Interviewer: The target is PhnG, a phosphonate C-P lyase system protein from Hyphomicrobiales.

Target sequence: MTTRSERMTLLAASDPAELDKHWKEFDRHPSLKWTRRPQVGAIAVRGRASRTGSLFELGEMTVTRCSVEVDGVRGYSYVAGRNKRHAALAAVFDALAESDGLNRSQIERILADLQAKLDRRRAGKIARANTSVVDLQE

Starting minibinder sequence: SLAAAIQMALSLSALDPDADIEATVRLSPDVPVRGRKRPNGPPEVIVDSPDLKVTLTLEDDVLDLTFERR

Predicted starting complex, target first:
Amino acid sequence: MTTRSERMTLLAASDPAELDKHWKEFDRHPSLKWTRRPQVGAIAVRGRASRTGSLFELGEMTVTRCSVEVDGVRGYSYVAGRNKRHAALAAVFDALAESDGLNRSQIERILADLQAKLDRRRAGKIARANTSVVDLQE
Amino acid sequence: SLAAAIQMALSLSALDPDADIEATVRLSPDVPVRGRKRPNGPPEVIVDSPDLKVTLTLEDDVLDLTFERR
């Protein structure tokens, strides 16, 4: 079974264009109550070479948060980058996936489609990288 | 890449403070990424590869990475 955090991670890693397409094709468009409108921010990134080592600054990372309520169920997103629509759609689908609504089978198909597309994108990157290494060695 | 581990930490931090959740995804077939959120605690994510263990914690908008060679 896929946990909520695994589903949220999939939504955040998915192509925002694919999320938008699924939303436009969704059978029902319920009222959305934004409990946190998409908000772009930053997190500090720090590192240490061991548990006892000193902390040192590595940089900052842009992130976007959103939360929404759909039929009394809250959805959340926290996405790397500054794409507000991506964060909004991810929060909406998180709420829909948490509900026991009439659309559960459609939600399950959407998540499976997003996972398959993510898997293909990762496989394609590996194939291109391998081809480039071979080309460089010629 | 740490991108998936970072995203898991972000996802865990977005949940209600009282959530108690474990999750696993894979960076590659041989490198699992395991995340844990305890009630009222910050998320912790571990990337456990043969050569390197990276522990990520996210609290108060600070992502801490601890690198441990194996």

All structures and outcomes discussed here are computed predictions, unverified by measurement.

Does the binder's V25→M variant enhance binding to the target?

Designer: Yes, it is predicted to enhance binding. In the binder's first strand, valine grazes target E6, whereas methionine grazes target R122. Such faint contacts don't explain the gain. This variant becomes the incumbent, the design to beat.

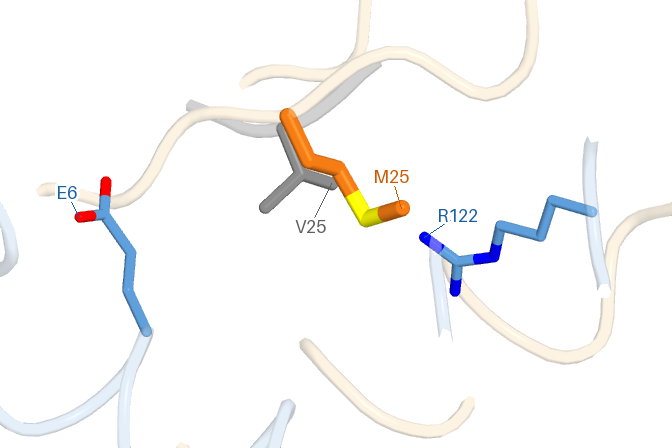
V25→M beside target E6 and R122, with the old side chain gray, the new one orange and target residues blue. Only one of the repeated predictions is pictured each time, with dashes for its possible hydrogen bonds; a bond that most other predictions lack is treated as absent in the text.

Interviewer: Predict the consequence of A3→L for target engagement.

Designer: Probably no change. This first-helix alanine has no steady target contact, and leucine only brushes target M61 and A80, apparently too lightly to matter. Alanine stays.

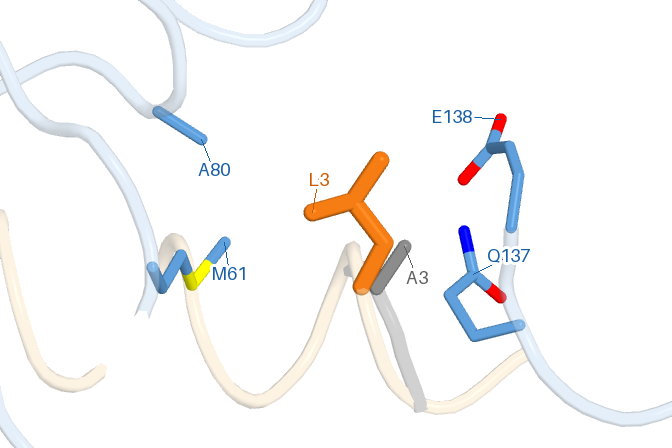
A3→L with target M61 and A80.

Interviewer: Assess whether L10→M damages binding.

Designer: It doesn't; predicted binding is stable. Both side chains reach from the helix to target V63 and Y78, with methionine trading A80 for V79. Binder L58 gains contact with target Y78, while binder Q7 loses its hydrogen bond to the target's A80 backbone. These shifts may cancel, and leucine stays.

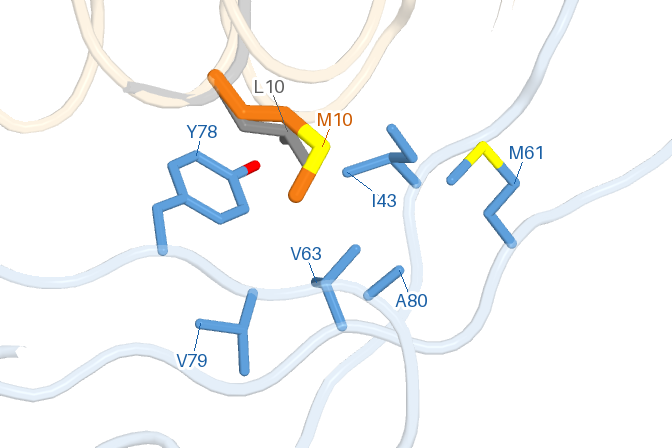
L10→M with target V63, Y78, V79 and A80.

Interviewer: Does S1→V enhance binding?

Designer: No, it sharply reduces predicted binding. Neither residue at the binder's N-terminus holds a steady contact with the target, so the interface offers no explanation. The incumbent keeps serine.

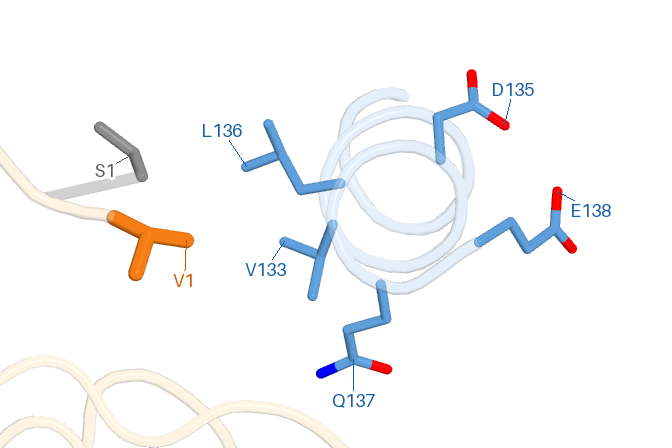
S1→V with target V133 and D135 to E138.

Interviewer: What do you predict for engagement with A23→I?

Designer: Probably weaker engagement. This first-strand alanine rests against target E6. Isoleucine also reaches S5, and binder D61 gains a salt bridge to target R65, but binder T24 loses its backbone hydrogen bond to E6. The branched side chain may push the strand out of position, so alanine stays.

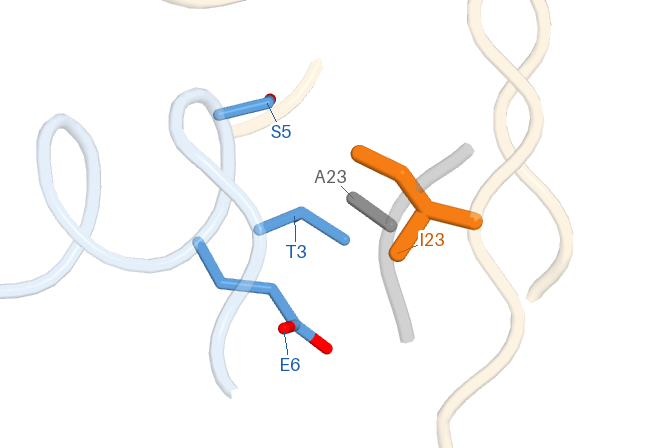
A23→I with target T3, S5 and E6.

Interviewer: Assess whether S11→Q damages binding.

Designer: It does; modelled binding suffers greatly. This helix serine sits against target M8 and hydrogen-bonds to T9, both side chain and backbone. Glutamine keeps M8 but bonds to the target's Y78 backbone instead. Binder Q7 and L10 lose target A80, and binder L12 loses target S5, suggesting that the longer side chain unseats the helix. Serine stays.

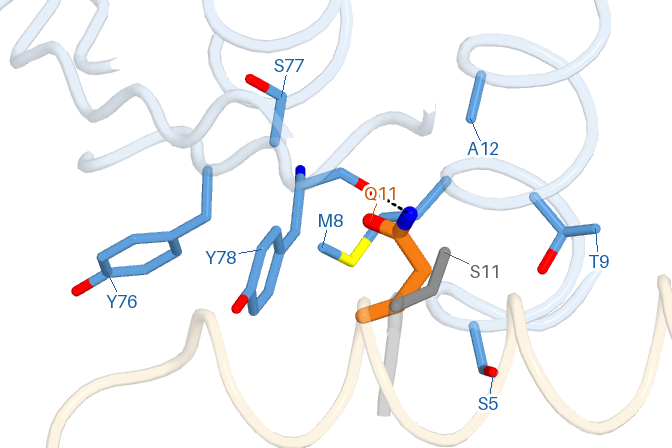
S11→Q with target M8, T9 and Y78.

Interviewer: Does D61→G enhance binding?

Designer: No, predicted binding is unaltered. This binder loop residue hydrogen-bonds to target A44 backbone to backbone, which glycine can also do. The incumbent keeps aspartate.

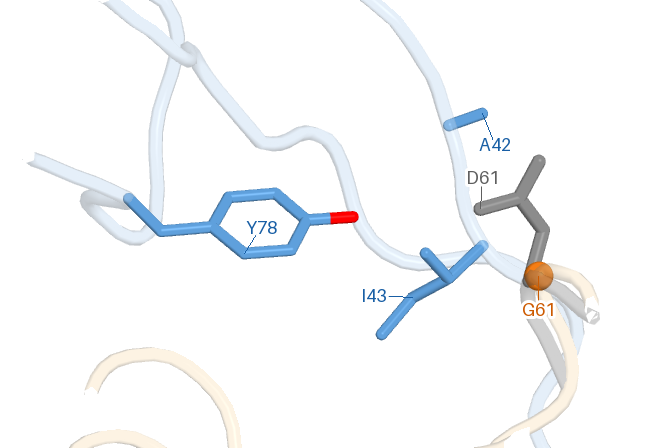
D61→G with target A42, I43 and Y78.

Interviewer: Predict the consequence of D16→P.

Designer: Probably stronger engagement. In the loop after the first helix, aspartate hydrogen-bonds to target Y76, whereas proline lies against it. Proline's nonpolar ring suits an aromatic neighbour and may also stiffen the loop. Although binder T66 loses contact with target R48, the replacement joins M25 in the incumbent.

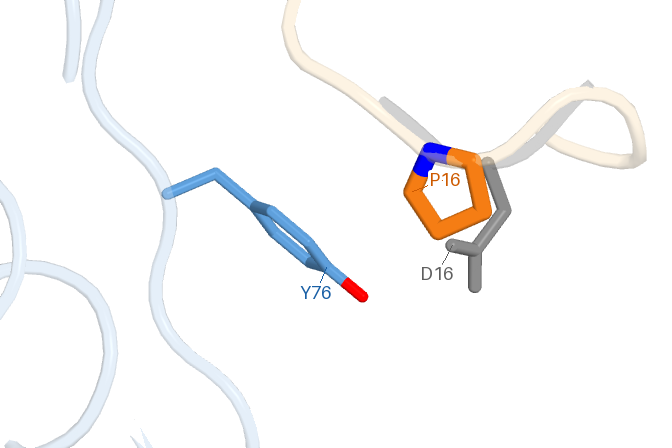
D16→P with target Y76.

Interviewer: Assess whether V62→T damages binding.

Designer: It doesn't; binding is expected to hold steady. Valine in the binder's fifth strand leans on target R46, and the similarly shaped threonine adds A44. Binder T66 regains target R48, but binder L63 loses target I43. With no net benefit, valine stays.

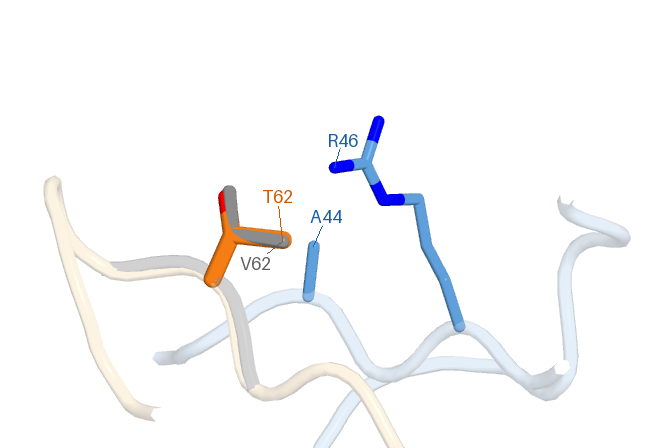
V62→T with target A44 and R46.

Interviewer: Does the binder's M8→N variant enhance binding?

Designer: No, predicted binding falls steeply. Either helix residue only skims target S5 and T9. Elsewhere, despite some new contacts, binder S13 loses target Y78, and binder I21 loses target R4 and S5. The effect may be indirect, since asparagine is shorter, more polar and less suited to a helix. Methionine stays.

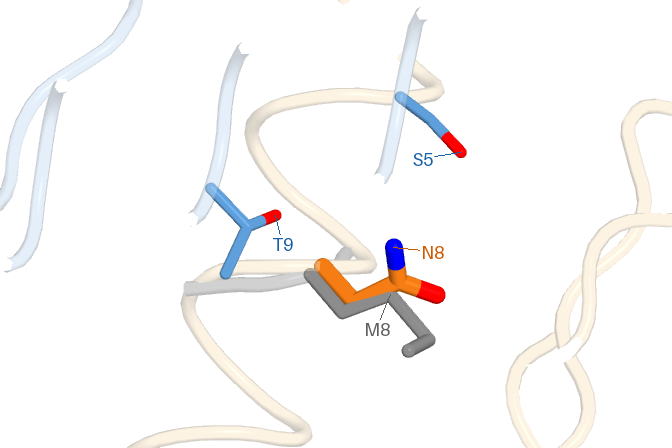
Binder M8→N with target S5 and T9.

Interviewer: Predict the consequence of V62→L for engagement.

Designer: Probably no change. Like valine, leucine lies against target R46, and binder T66 recovers target R48. As in the threonine round, the position seems tolerant, and the incumbent stands.

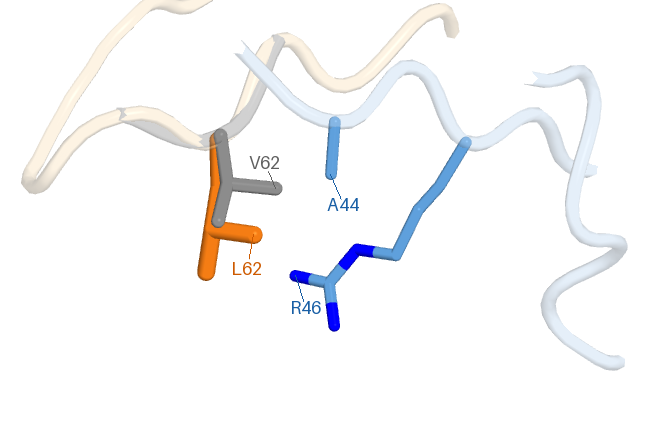
V62→L with target A44 and R46.

Interviewer: Assess whether L15→F damages binding.

Designer: It does; predicted binding suffers. This loop leucine nestles against target R4 and M8. Phenylalanine adds target S5, but binder L12 and I21 both lose that serine, and I21 also loses R4. The ring may crowd out its neighbours, so leucine stays.

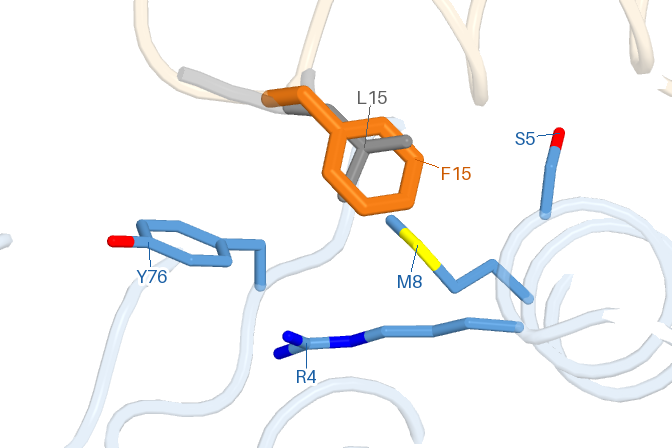
L15→F with target R4, S5 and M8.

Interviewer: Does I21→D enhance binding?

Designer: Yes, it enhances predicted binding. Isoleucine in the first strand lies across target T3, R4 and S5. Aspartate instead hydrogen-bonds to the backbone and side chain of S5. That serine is near the start of a target helix, where exposed backbone NH groups typically welcome a carboxylate, which may explain the gain. D21 enters the incumbent.

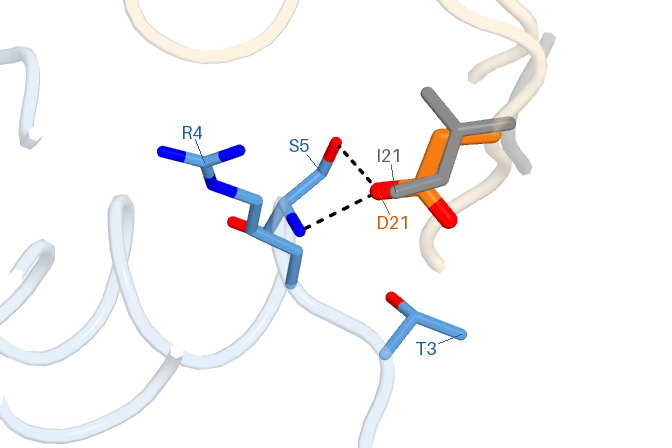
I21→D with target T3, R4 and S5.

Interviewer: What do you predict for D61→N?

Designer: Probably no change in engagement. Asparagine preserves the backbone bond to target A44, as glycine does, so the negative charge looks dispensable. The replacement is not carried forward.

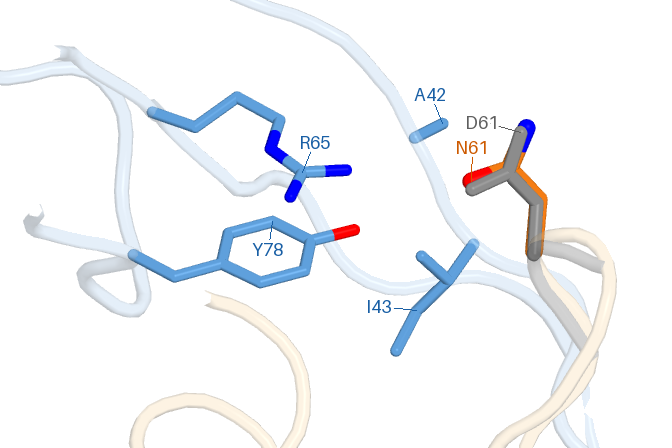
D61→N with target A42, I43, R65 and Y78.

Interviewer: Assess whether E22→A damages binding.

Designer: It doesn't; modelled binding is stable. This first-strand position hydrogen-bonds to target T3 through its own backbone, and alanine retains that bond. Binder A23 picks up target E6 without evident benefit. Glutamate stays.

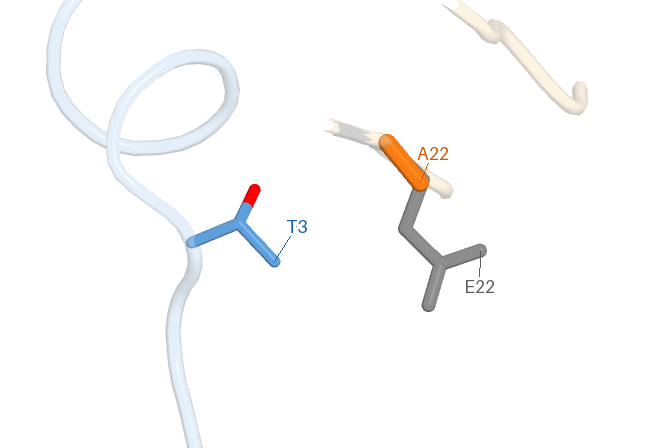
E22→A with target T3.

Interviewer: Does L63→Y enhance binding?

Designer: No, it is predicted to reduce binding. Both fifth-strand residues meet target I43 and V45 and pair with the backbone of A44 and R46. With tyrosine, binder V62 gains target A44, but binder S13 loses target Y78. A bulky ring with a hydroxyl may fit this hydrophobic patch less well. Leucine stays.

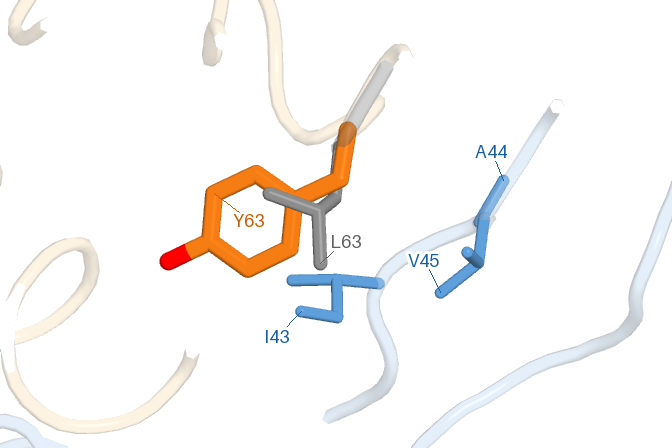
L63→Y with target I43, A44 and V45.

Interviewer: Predict the consequence of E68→V.

Designer: Probably no change in engagement. Glutamate, late in the fifth strand, forms a salt bridge with target R51, while valine merely grazes target S50. The bridge seems to add little, perhaps because water competes for both charges. The incumbent stands.

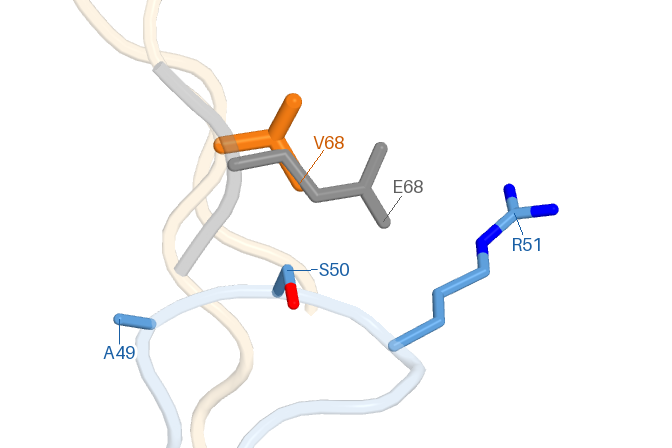
E68→V with target S50 and R51.

Interviewer: Assess whether D64→E damages binding.

Designer: It doesn't; predicted binding holds. On the same strand, the longer acid moves its salt bridge from target R46 to R48 and reaches target L55. Binder L65 loses its packing against target V45, and binder T66 against R48. The trade appears even, and aspartate stays.

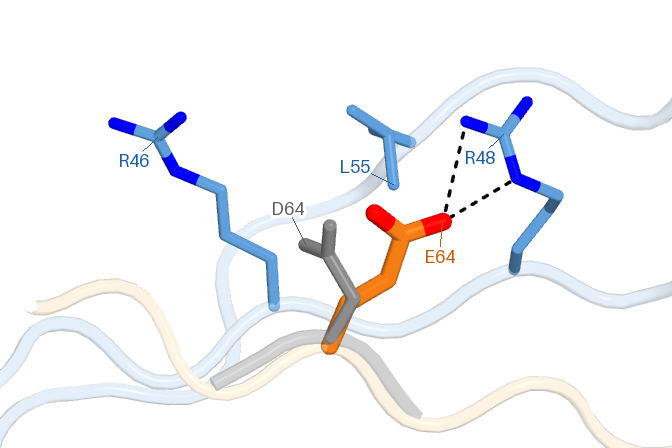
D64→E with target R46, R48 and L55.

Interviewer: Does the binder's L58→F variant enhance binding?

Designer: No, computed binding is essentially unaltered. Leucine in the fourth strand hardly reaches target I43 and Y78, while phenylalanine settles against both. Binder A14 also takes over from S13 against Y78. The added contact brings no clear advantage, so leucine stays.

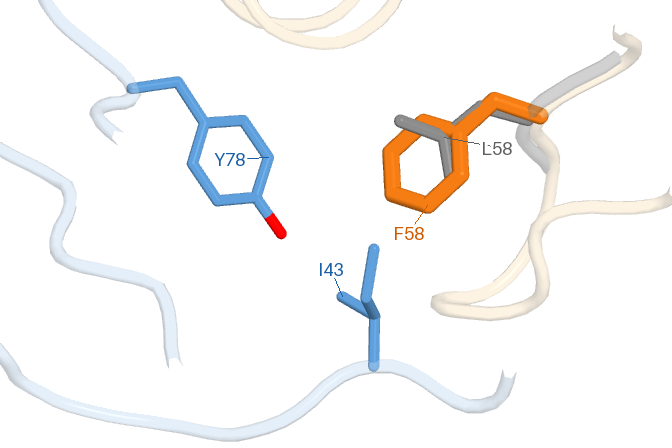
Binder L58→F with target I43 and Y78.

Interviewer: Which design ranks best overall?

Designer: The incumbent carrying V25→M, D16→P and I21→D. It is predicted to bind far better than the start, and its interface is modelled with confidence.

Its sequence: SLAAAIQMALSLSALPPDADDEATMRLSPDVPVRGRKRPNGPPEVIVDSPDLKVTLTLEDDVLDLTFERR

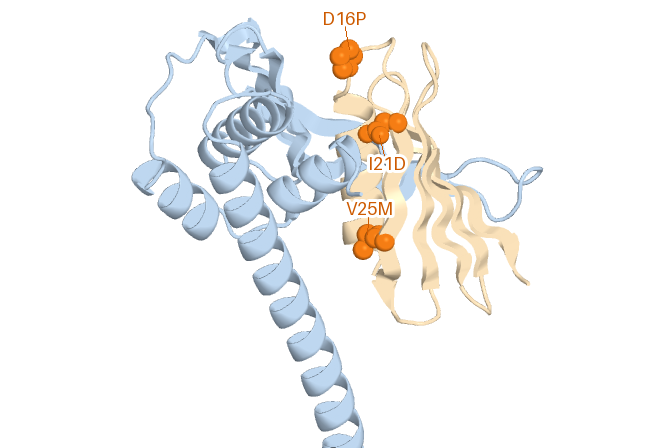
The final complex, with the target pale blue, the binder pale orange and side chains that differ from the start as orange spheres.

Interviewer: What does this target want from a binder?

Designer: The predictions favor a closely fitted helix and a paired strand. On the binder's helix, hydrophobic I6 and L10 cover target M61, V63, Y78 and A80, while Q7's amide bonds to the target backbone and small, polar S11 bonds to target T9. Binder residues 61 to 67 pair with the target backbone from A44 to S50, with aliphatic L63 and L65 over the patch formed by I43 and V45.

Around these, the favored binder residues are leucine at 15, proline at 16 against target Y76, and aspartate at 21 to accept hydrogen bonds from target S5. Binder S1, M8 and M25 are also preferred to the alternatives tried, despite little direct contact.

The predictions argue against extra bulk at binder positions 11, 15, 23 and 63, and against valine at 1 or asparagine at 8. They tolerate the replacements tried at 3, 10, 22, 58, 61, 62, 64 and 68, which suggests that a snug fit and intact backbone pairing matter more here than any one salt bridge.